# Minibinder design against Capnocytophaga immunity protein 50

The target was immunity protein 50 of a polymorphic toxin system from Capnocytophaga.

Target sequence: MNILDIIGENLFLKKLYPKGLFNFYIGRIELNTFNRLTIVLHLREKPAINIAKWGEWGQEYNIITTELIGSDIRRIQINNWQNNNQDICDCKIVKIIGDYISLIFSGHDWSVEIILKSLLFQRNTTYLEDNKE

Starting minibinder: MREELREELEELFEEVLEEVRKVKENGDEELELDGELDGSNFDFFYDPETSVFQLFLDGEAMGRIPKDSDDIEERLREAFEKVLDYLDSD

Predicted complex (target, then binder):
């Protein structure tokens, strides 16, 4: 199961990544009022289609951010966040009782678990990351 | 240039309304209407699993409109106002 499969309002994301979301790291987590949070994923993967306003992949952008809003948050557990160095992370998804979903992101010696009911796509942005690649 | 954009937007709005009417008359089939609008990518979807129309411009969500809303045209106009605001912010 891929995280794209549990993101609501995902039809545009499916055009960008018809095989699912891979090769990303967590760029930001924001804890919001009204039992919501924001997760911004940074994808280091060329999309399957061209968006004219984004310009040329590899020259004008090589990161696509994906802003997601989570709702009905039951638990957030973060271990060793200081070890998130923007390396590609793993994402594991477990459906649990009550229509809740457990999202587990992990990398080298860090992890984030979020238990929520829904995750909705809001927007993409792009930028050029000029290191490591 | 602004008048050309407004005419293009009005034509697209009418096209979207026609597609909405087709979905309501012909039953639940997945729909995609996509194209380019003033250099931006426009995508309009109908998802029969959720019975919701979705509108995006360059990957930004502009609106979601349930098929059974009694004010679909008004909601579409609100979504198109967001499209205009996006295009003007460039």
């Amino acid at each position: 199961m891929n995280i794209l499969d549990i993101i609501g309002e995902n039809l545009f994301l499916k055009k960008l990544y018809p095989k699912g979301l891979f090769n990303f790291y967590i760029g930001r987590i924001e804890l919001n009022t009204f039992n919501r949070l924001t997760i911004v994923l940074h994808l280091r993967e060329k999309p399957a289609i061209n968006i004219a306003k984004w310009g040329e992949w590899g020259q004008e952008y090589n990161i696509i951010t994906t802003e997601l809003i989570g709702s009905d948050i039951r638990r957030i557990q973060i271990n060793n966040w200081q070890n998130n160095n923007q390396d590609i992370c793993d994402c594991k998804i477990v459906k649990i009782i009550g229509d809740y979903i457990s999202l587990i992101f992990s990398g080298h010696d860090w992890s984030v678990e979020i238990i929520l009911k829904s995750l909705l796509f809001q927007r993409n942005t792009t930028y050029l990351e000029d290191n490591k690649e | 240039m602004r008048e050309e954009l407004r005419e293009e937007l009005e034509e697209l709005f009418e096209e979207v309304l026609e597609e909405v009417r087709k979905v309501k008359e012909n039953g639940d089939e997945e729909l995609e209407l996509d194209g380019e609008l003033d250099g931006s990518n426009f995508d309009f979807f109908y998802d029969p699993e959720t019975s919701v129309f979705q509108l995006f411009l360059d990957g930004e969500a502009m609106g979601r409109i349930p098929k059974d809303s009694d004010d679909i045209e008004e909601r579409l106009r609100e979504a198109f106002e967001k499209v205009l605001d996006y295009l003007d912010s460039d």

All structures and effects on binding were computed, not measured.

## Trial 1: F45L/D47S

The binder edits F45L/D47S left predicted binding essentially unchanged and were not kept. On strand 2, leucine lay against target L11, F12 and K15 as phenylalanine had, and serine in the following loop took over the aspartate's contact with target L11. The smaller side chains apparently sufficed.

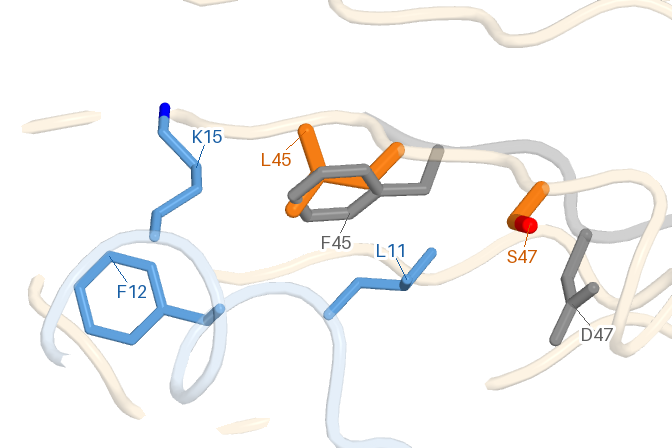
Binder edits F45L/D47S, with old side chains in gray, new ones in orange and target L11, F12 and K15 in blue. Throughout, dashed lines are the polar contacts of just the one model drawn; some don't hold up in repeat predictions, and the text doesn't count them.

## Trial 2: Q54E/R64H

Q54E/R64H was predicted to destabilize the complex severely. Binder Q54 on strand 3 and R64 on strand 4 had both rested against target E9, the arginine forming a salt bridge. The variant could not be placed reliably, but removing a positive charge and adding a negative one beside that glutamate plausibly caused repulsion.

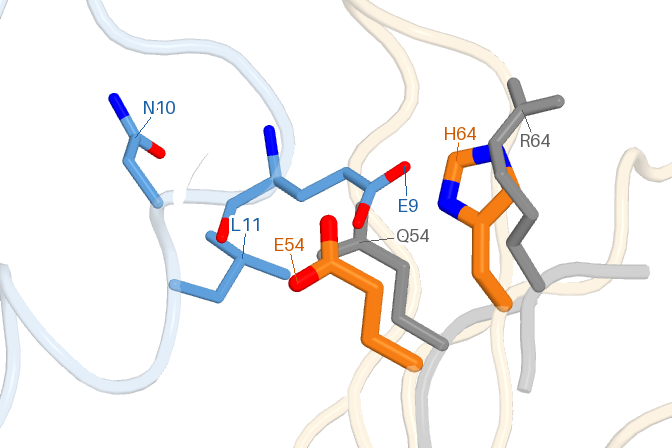
Binder edits Q54E/R64H with target E9, N10 and L11.

## Trial 3: Q54E

Q54E alone also underperformed badly in silico, leaving no dependable bound structure. The glutamate was thus enough to do the damage, even with binder R64 present. Because glutamine and glutamate are similar in shape, the new charge near target E9 was the likely cause.

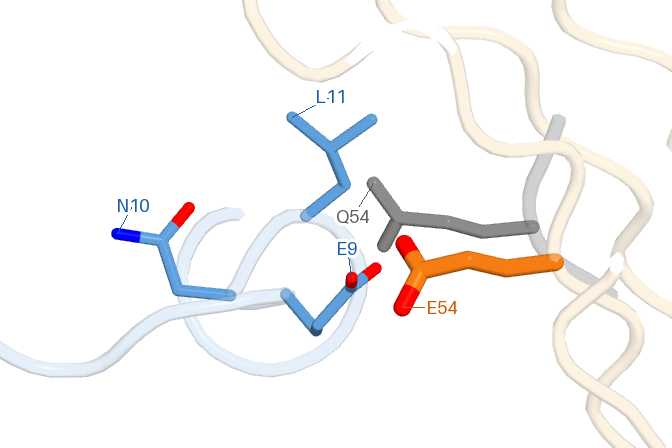
Binder edit Q54E beside target E9, N10 and L11.

## Trial 4: D34E

With D34E, predicted binding was reduced, and the starting sequence remained the working design. Binder D34 on strand 1 had formed a salt bridge with target K15. Glutamate preserved the charge on a longer side chain, but the variant's placement was uncertain, so contacts could not explain the loss.

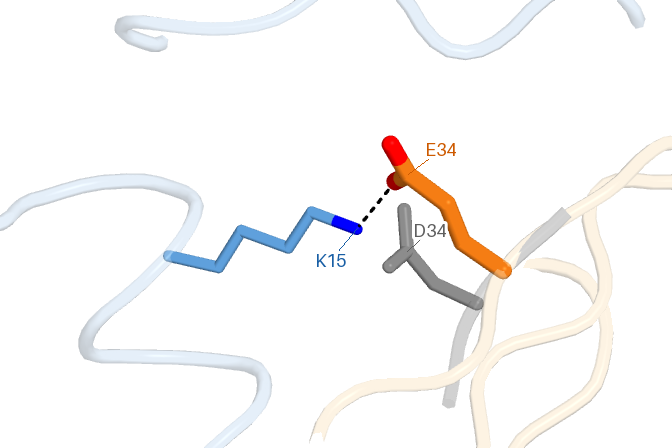
Binder edit D34E with target K15.

## Trial 5: E32D/E60W

The E32D/E60W variant was predicted to bind much more tightly and became the working design. On binder strand 1, the shorter D32 held the salt bridge to target K15 but no longer packed against it. On strand 4, W60 gave up the glutamate's salt bridge to target R123, still lay against that arginine, and added a hydrogen bond to the backbone of target N124.

Tryptophan offers a broad face for an arginine to rest on and a ring NH that can donate a hydrogen bond. That could explain the gain, although neither edit was tested alone.

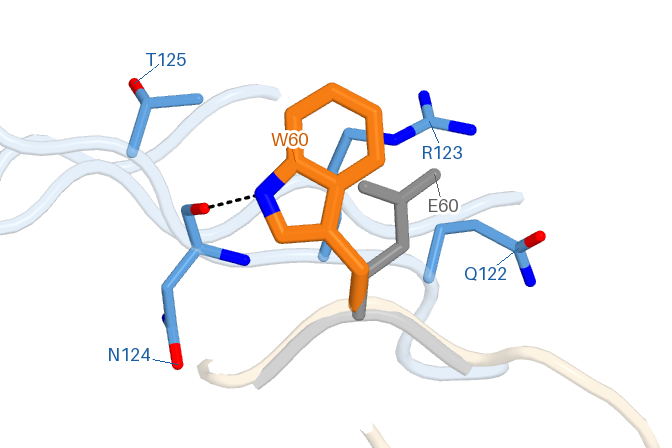
Binder edit E60W with target Q122, R123, N124 and T125.

## Trial 6: Q54E/W60F

Q54E/W60F was predicted to be very harmful, and no reliable complex emerged. Phenylalanine lacks the ring NH that probably linked binder W60 to the backbone of target N124. However, Q54E again put an acid near target E9 and had already been damaging alone, so the cost of W60F remained unknown.

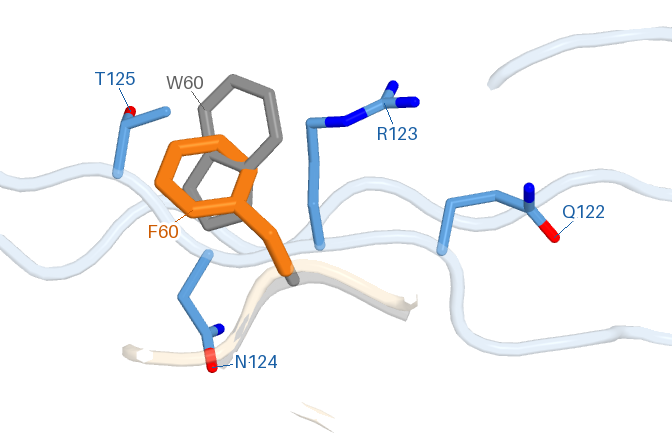
Binder edit W60F alongside target Q122 through T125.

## Trial 7: D43F

Predicted binding improved with D43F, which was carried forward. Binder D43 on strand 2 had touched target F12 and formed a salt bridge with target K15. Phenylalanine kept the F12 contact and extended to target I49 and I51.

Elsewhere, binder Q54 gained a hydrogen bond to target E9, while binder D34 lost its salt bridge to target K15. Covering the hydrophobic patch seemed to be worth more than the charge pairs given up.

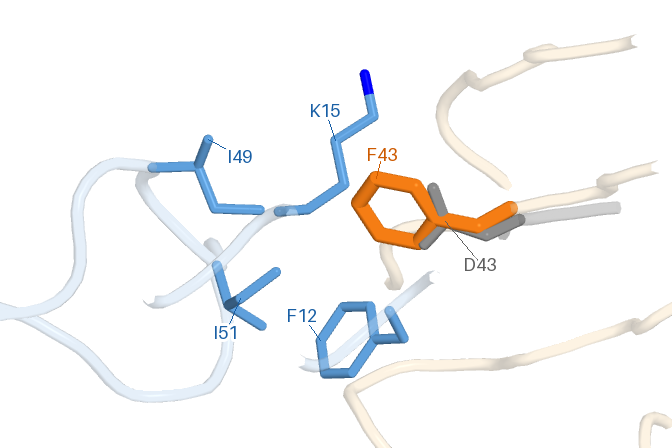
Binder edit D43F among target F12, K15, I49 and I51.

## Trial 8: F45L/R64H

F45L/R64H outperformed the working design in silico and replaced it. Binder L45 stayed against target L11 and K15 but lost the contact with F12. Binder R64 by then only packed against target E9, without a salt bridge, and histidine did the same.

Nearby, binder F43 gained contact with target K15, and binder Q54 formed a hydrogen bond to the backbone of target L11. The benefit may have come from these neighbors settling into place, but it could not be assigned to either edit.

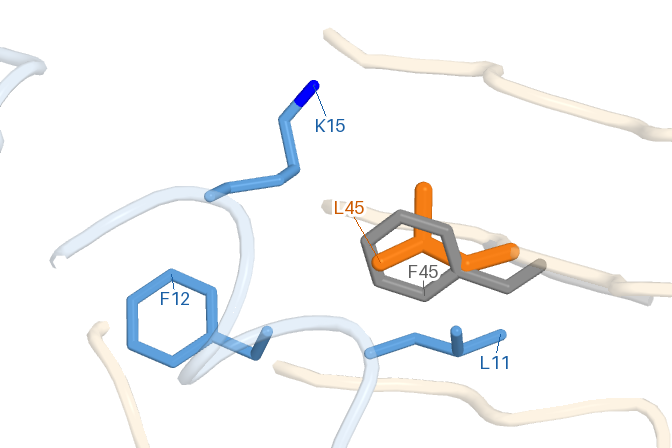
Binder edit F45L with target L11, F12 and K15.

## Trial 9: Q54R/F56T

Predicted binding was sharply reduced by Q54R/F56T, both on binder strand 3. Arginine formed a salt bridge with target E9 but lost the glutamine's packing and backbone hydrogen bond at target L11. Threonine still touched target F12 but, unlike phenylalanine, did not reach F121. Although binder H64 also gained a hydrogen bond to target E9, the new polar contacts apparently could not replace what was lost.

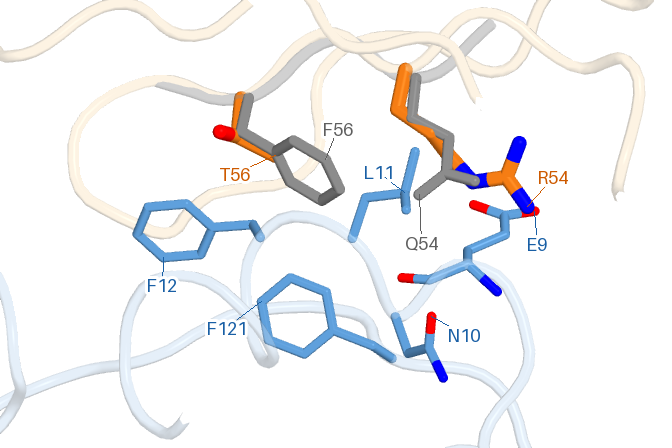
Binder edits Q54R/F56T with target E9, L11, F12 and F121.

## Trial 10: G59K/A61L

The G59K/A61L variant was predicted to bind far more weakly. Binder G59, in a loop, and A61, on strand 4, had made backbone-to-backbone hydrogen bonds with target N124 and Q122, respectively. Larger side chains may have crowded this strand pairing, or the turn may have needed glycine's flexibility. The variant gave no trustworthy structure to distinguish these ideas.

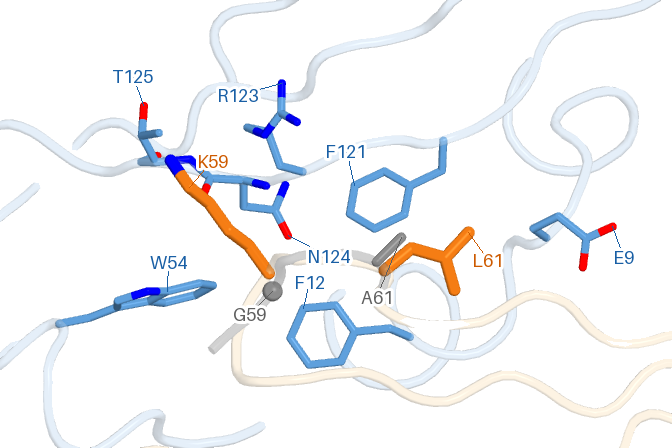
Binder edits G59K/A61L, laid onto the earlier design's pose, with target residues including F121, R123 and N124.

## Trial 11: N41D/D47S

N41D/D47S was predicted to be harmless but offered no gain and was not kept. On binder strand 2, D41 reproduced the asparagine's contact with target I51 and its hydrogen bond to the backbone of target A52, consistent with their similar shapes. Binder S47 again preserved the contact with target L11.

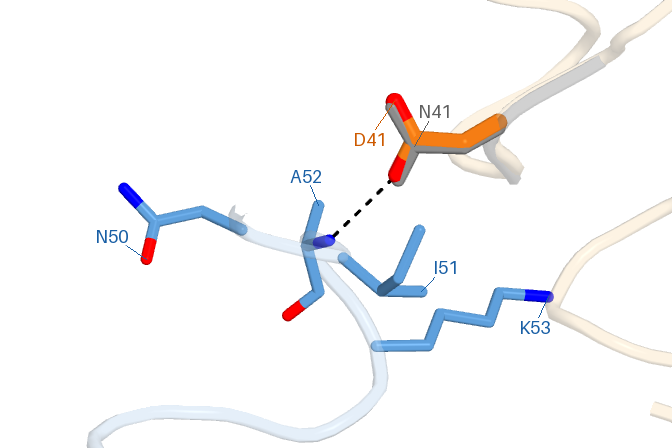
Binder edit N41D with target N50, I51, A52 and K53.

## Trial 12: N41E/Q54E

N41E/Q54E underperformed the working design in silico. Binder E41 still touched target I51 but lost the hydrogen bond to the A52 backbone, perhaps because it was too long. Binder E54 retained its packing and its bond to the target L11 backbone, but lost the hydrogen bond to target E9, as expected without an amide donor.

Binder D58 also lost contact with target I51. New contacts from binder A61 to target F121 and from binder H64 to target E9 evidently did not compensate.

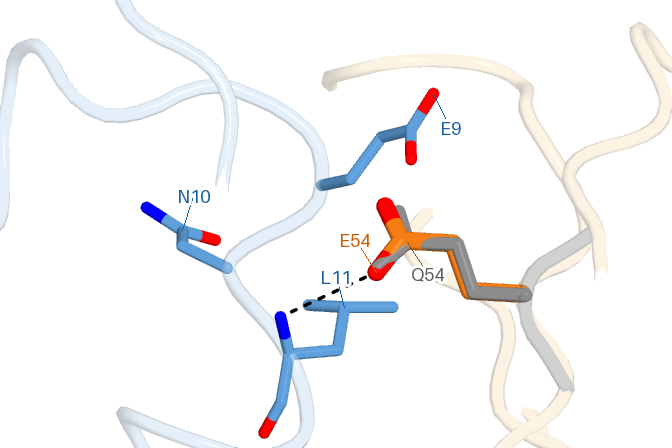
Binder edit Q54E with target E9, N10 and L11.

## Trial 13: D90Q

D90Q made no appreciable difference to predicted binding and was not adopted. The binder's terminal aspartate had formed a salt bridge with target K53, whereas glutamine only grazed that lysine. A charge pair at a potentially mobile chain end probably contributed little.

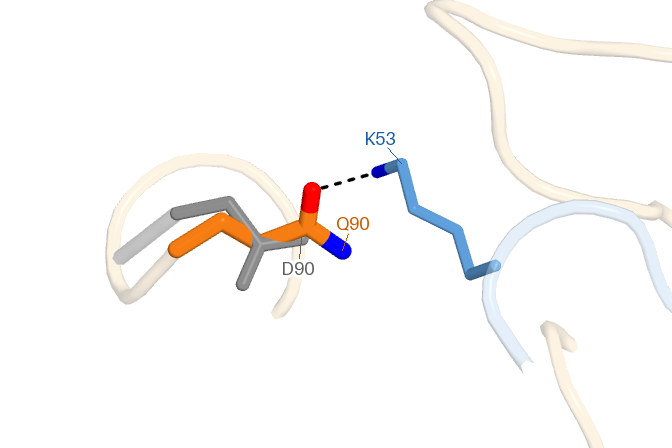
Binder edit D90Q with target K53.

## Trial 14: W60D

W60D was predicted to destabilize the complex greatly. The binder's aspartate hardly reached target R123, and the hydrogen bond to the target N124 backbone disappeared. This single edit showed that the tryptophan mattered in the model, and suggested that a short acid could not replace its fit merely by complementing the arginine's charge.

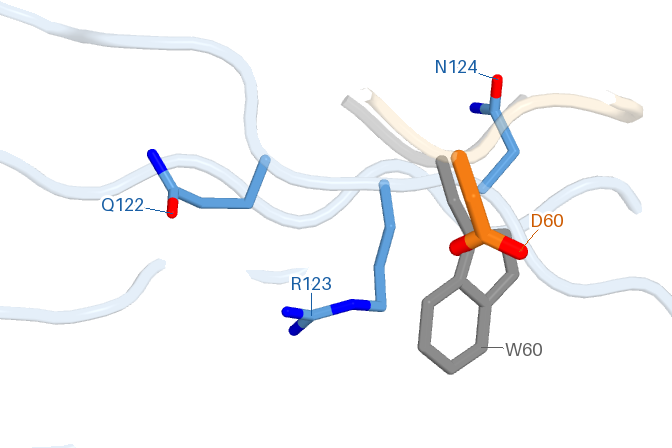
Binder edit W60D with target Q122, R123 and N124.

## Trial 15: S40N

S40N was predicted to be neutral, so the working design kept its serine. Binder S40 on strand 2 had made a hydrogen bond to target K53, which asparagine scarcely contacted. As with D90Q, an individual polar link to this lysine appeared dispensable.

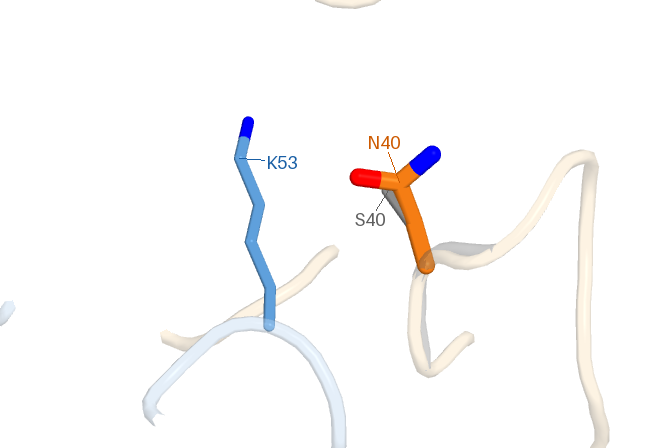
Binder edit S40N beside target K53.

## Trial 16: D32N/L45K

D32N/L45K was predicted to be strongly harmful. Binder D32 had paired with target K15, and binder L45 had lain against target L11 and K15. The variant's binding mode was unresolved, but neutralizing the acid while adding a lysine plausibly repelled K15 and spoiled the nonpolar contact with L11.

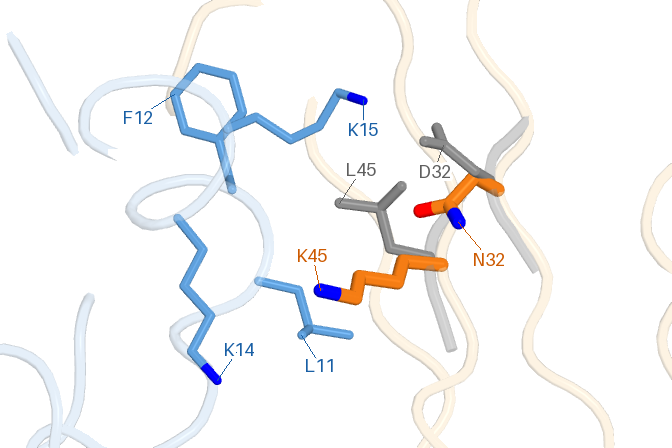
Binder edits D32N/L45K, laid onto the earlier design's pose, with target L11, F12, K14 and K15.

## Trial 17: L45Y/V52I

L45Y/V52I underperformed by a wide margin in silico. Binder Y45 touched target L11, F12 and K15, as the original phenylalanine had. On strand 3, binder V52 had only brushed target E9, and isoleucine made no consistent target contact. These contacts did not explain so large a loss, though burial of the tyrosine hydroxyl was one possibility.

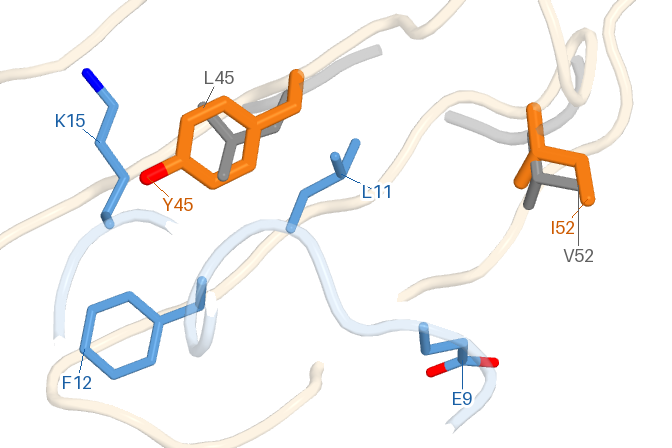
Binder edits L45Y/V52I with target E9, L11, F12 and K15.

## Final design: E32D/D43F/F45L/E60W/R64H

The working design from trial 8 was the best overall, combining E32D/E60W, D43F and F45L/R64H. It was predicted to bind far more tightly than the starting design, with a confidently modelled interface.

Final sequence: MREELREELEELFEEVLEEVRKVKENGDEELDLDGELDGSNFFFLYDPETSVFQLFLDGWAMGHIPKDSDDIEERLREAFEKVLDYLDSD

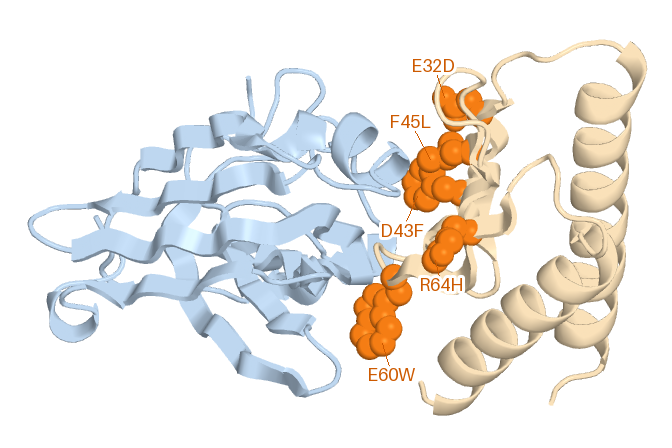
The final complex, with the target in pale blue, the binder in pale orange and the side chains changed by E32D/D43F/F45L/E60W/R64H as orange spheres.

## What the predictions favored

The predictions favored a binder sheet that covered the target's hydrophobic surface: aromatic F43 against target F12, I49 and I51, aromatic F56 against target F12 and F121, and nonpolar leucine or phenylalanine at binder position 45 against target L11. Along the target strand, the small binder residues G59 and A61 supplied backbone pairing, while binder W60 lay against target R123 and bonded to the N124 backbone.

Near target E9, the preferred residue at binder position 54 was a neutral glutamine, accompanied by H64 in the best design. Binder D32 supplied an acid for target K15, and either asparagine or aspartate at binder position 41 reached the target A52 backbone. Binder positions 40, 47 and 90 tolerated the polar replacements tried.

The clearest binder edits to avoid were Q54E, W60D and, less severely, D34E, each predicted to be harmful alone. Q54R/F56T, G59K/A61L, D32N/L45K and L45Y/V52I were strongly disfavored as pairs, with their individual contributions unresolved.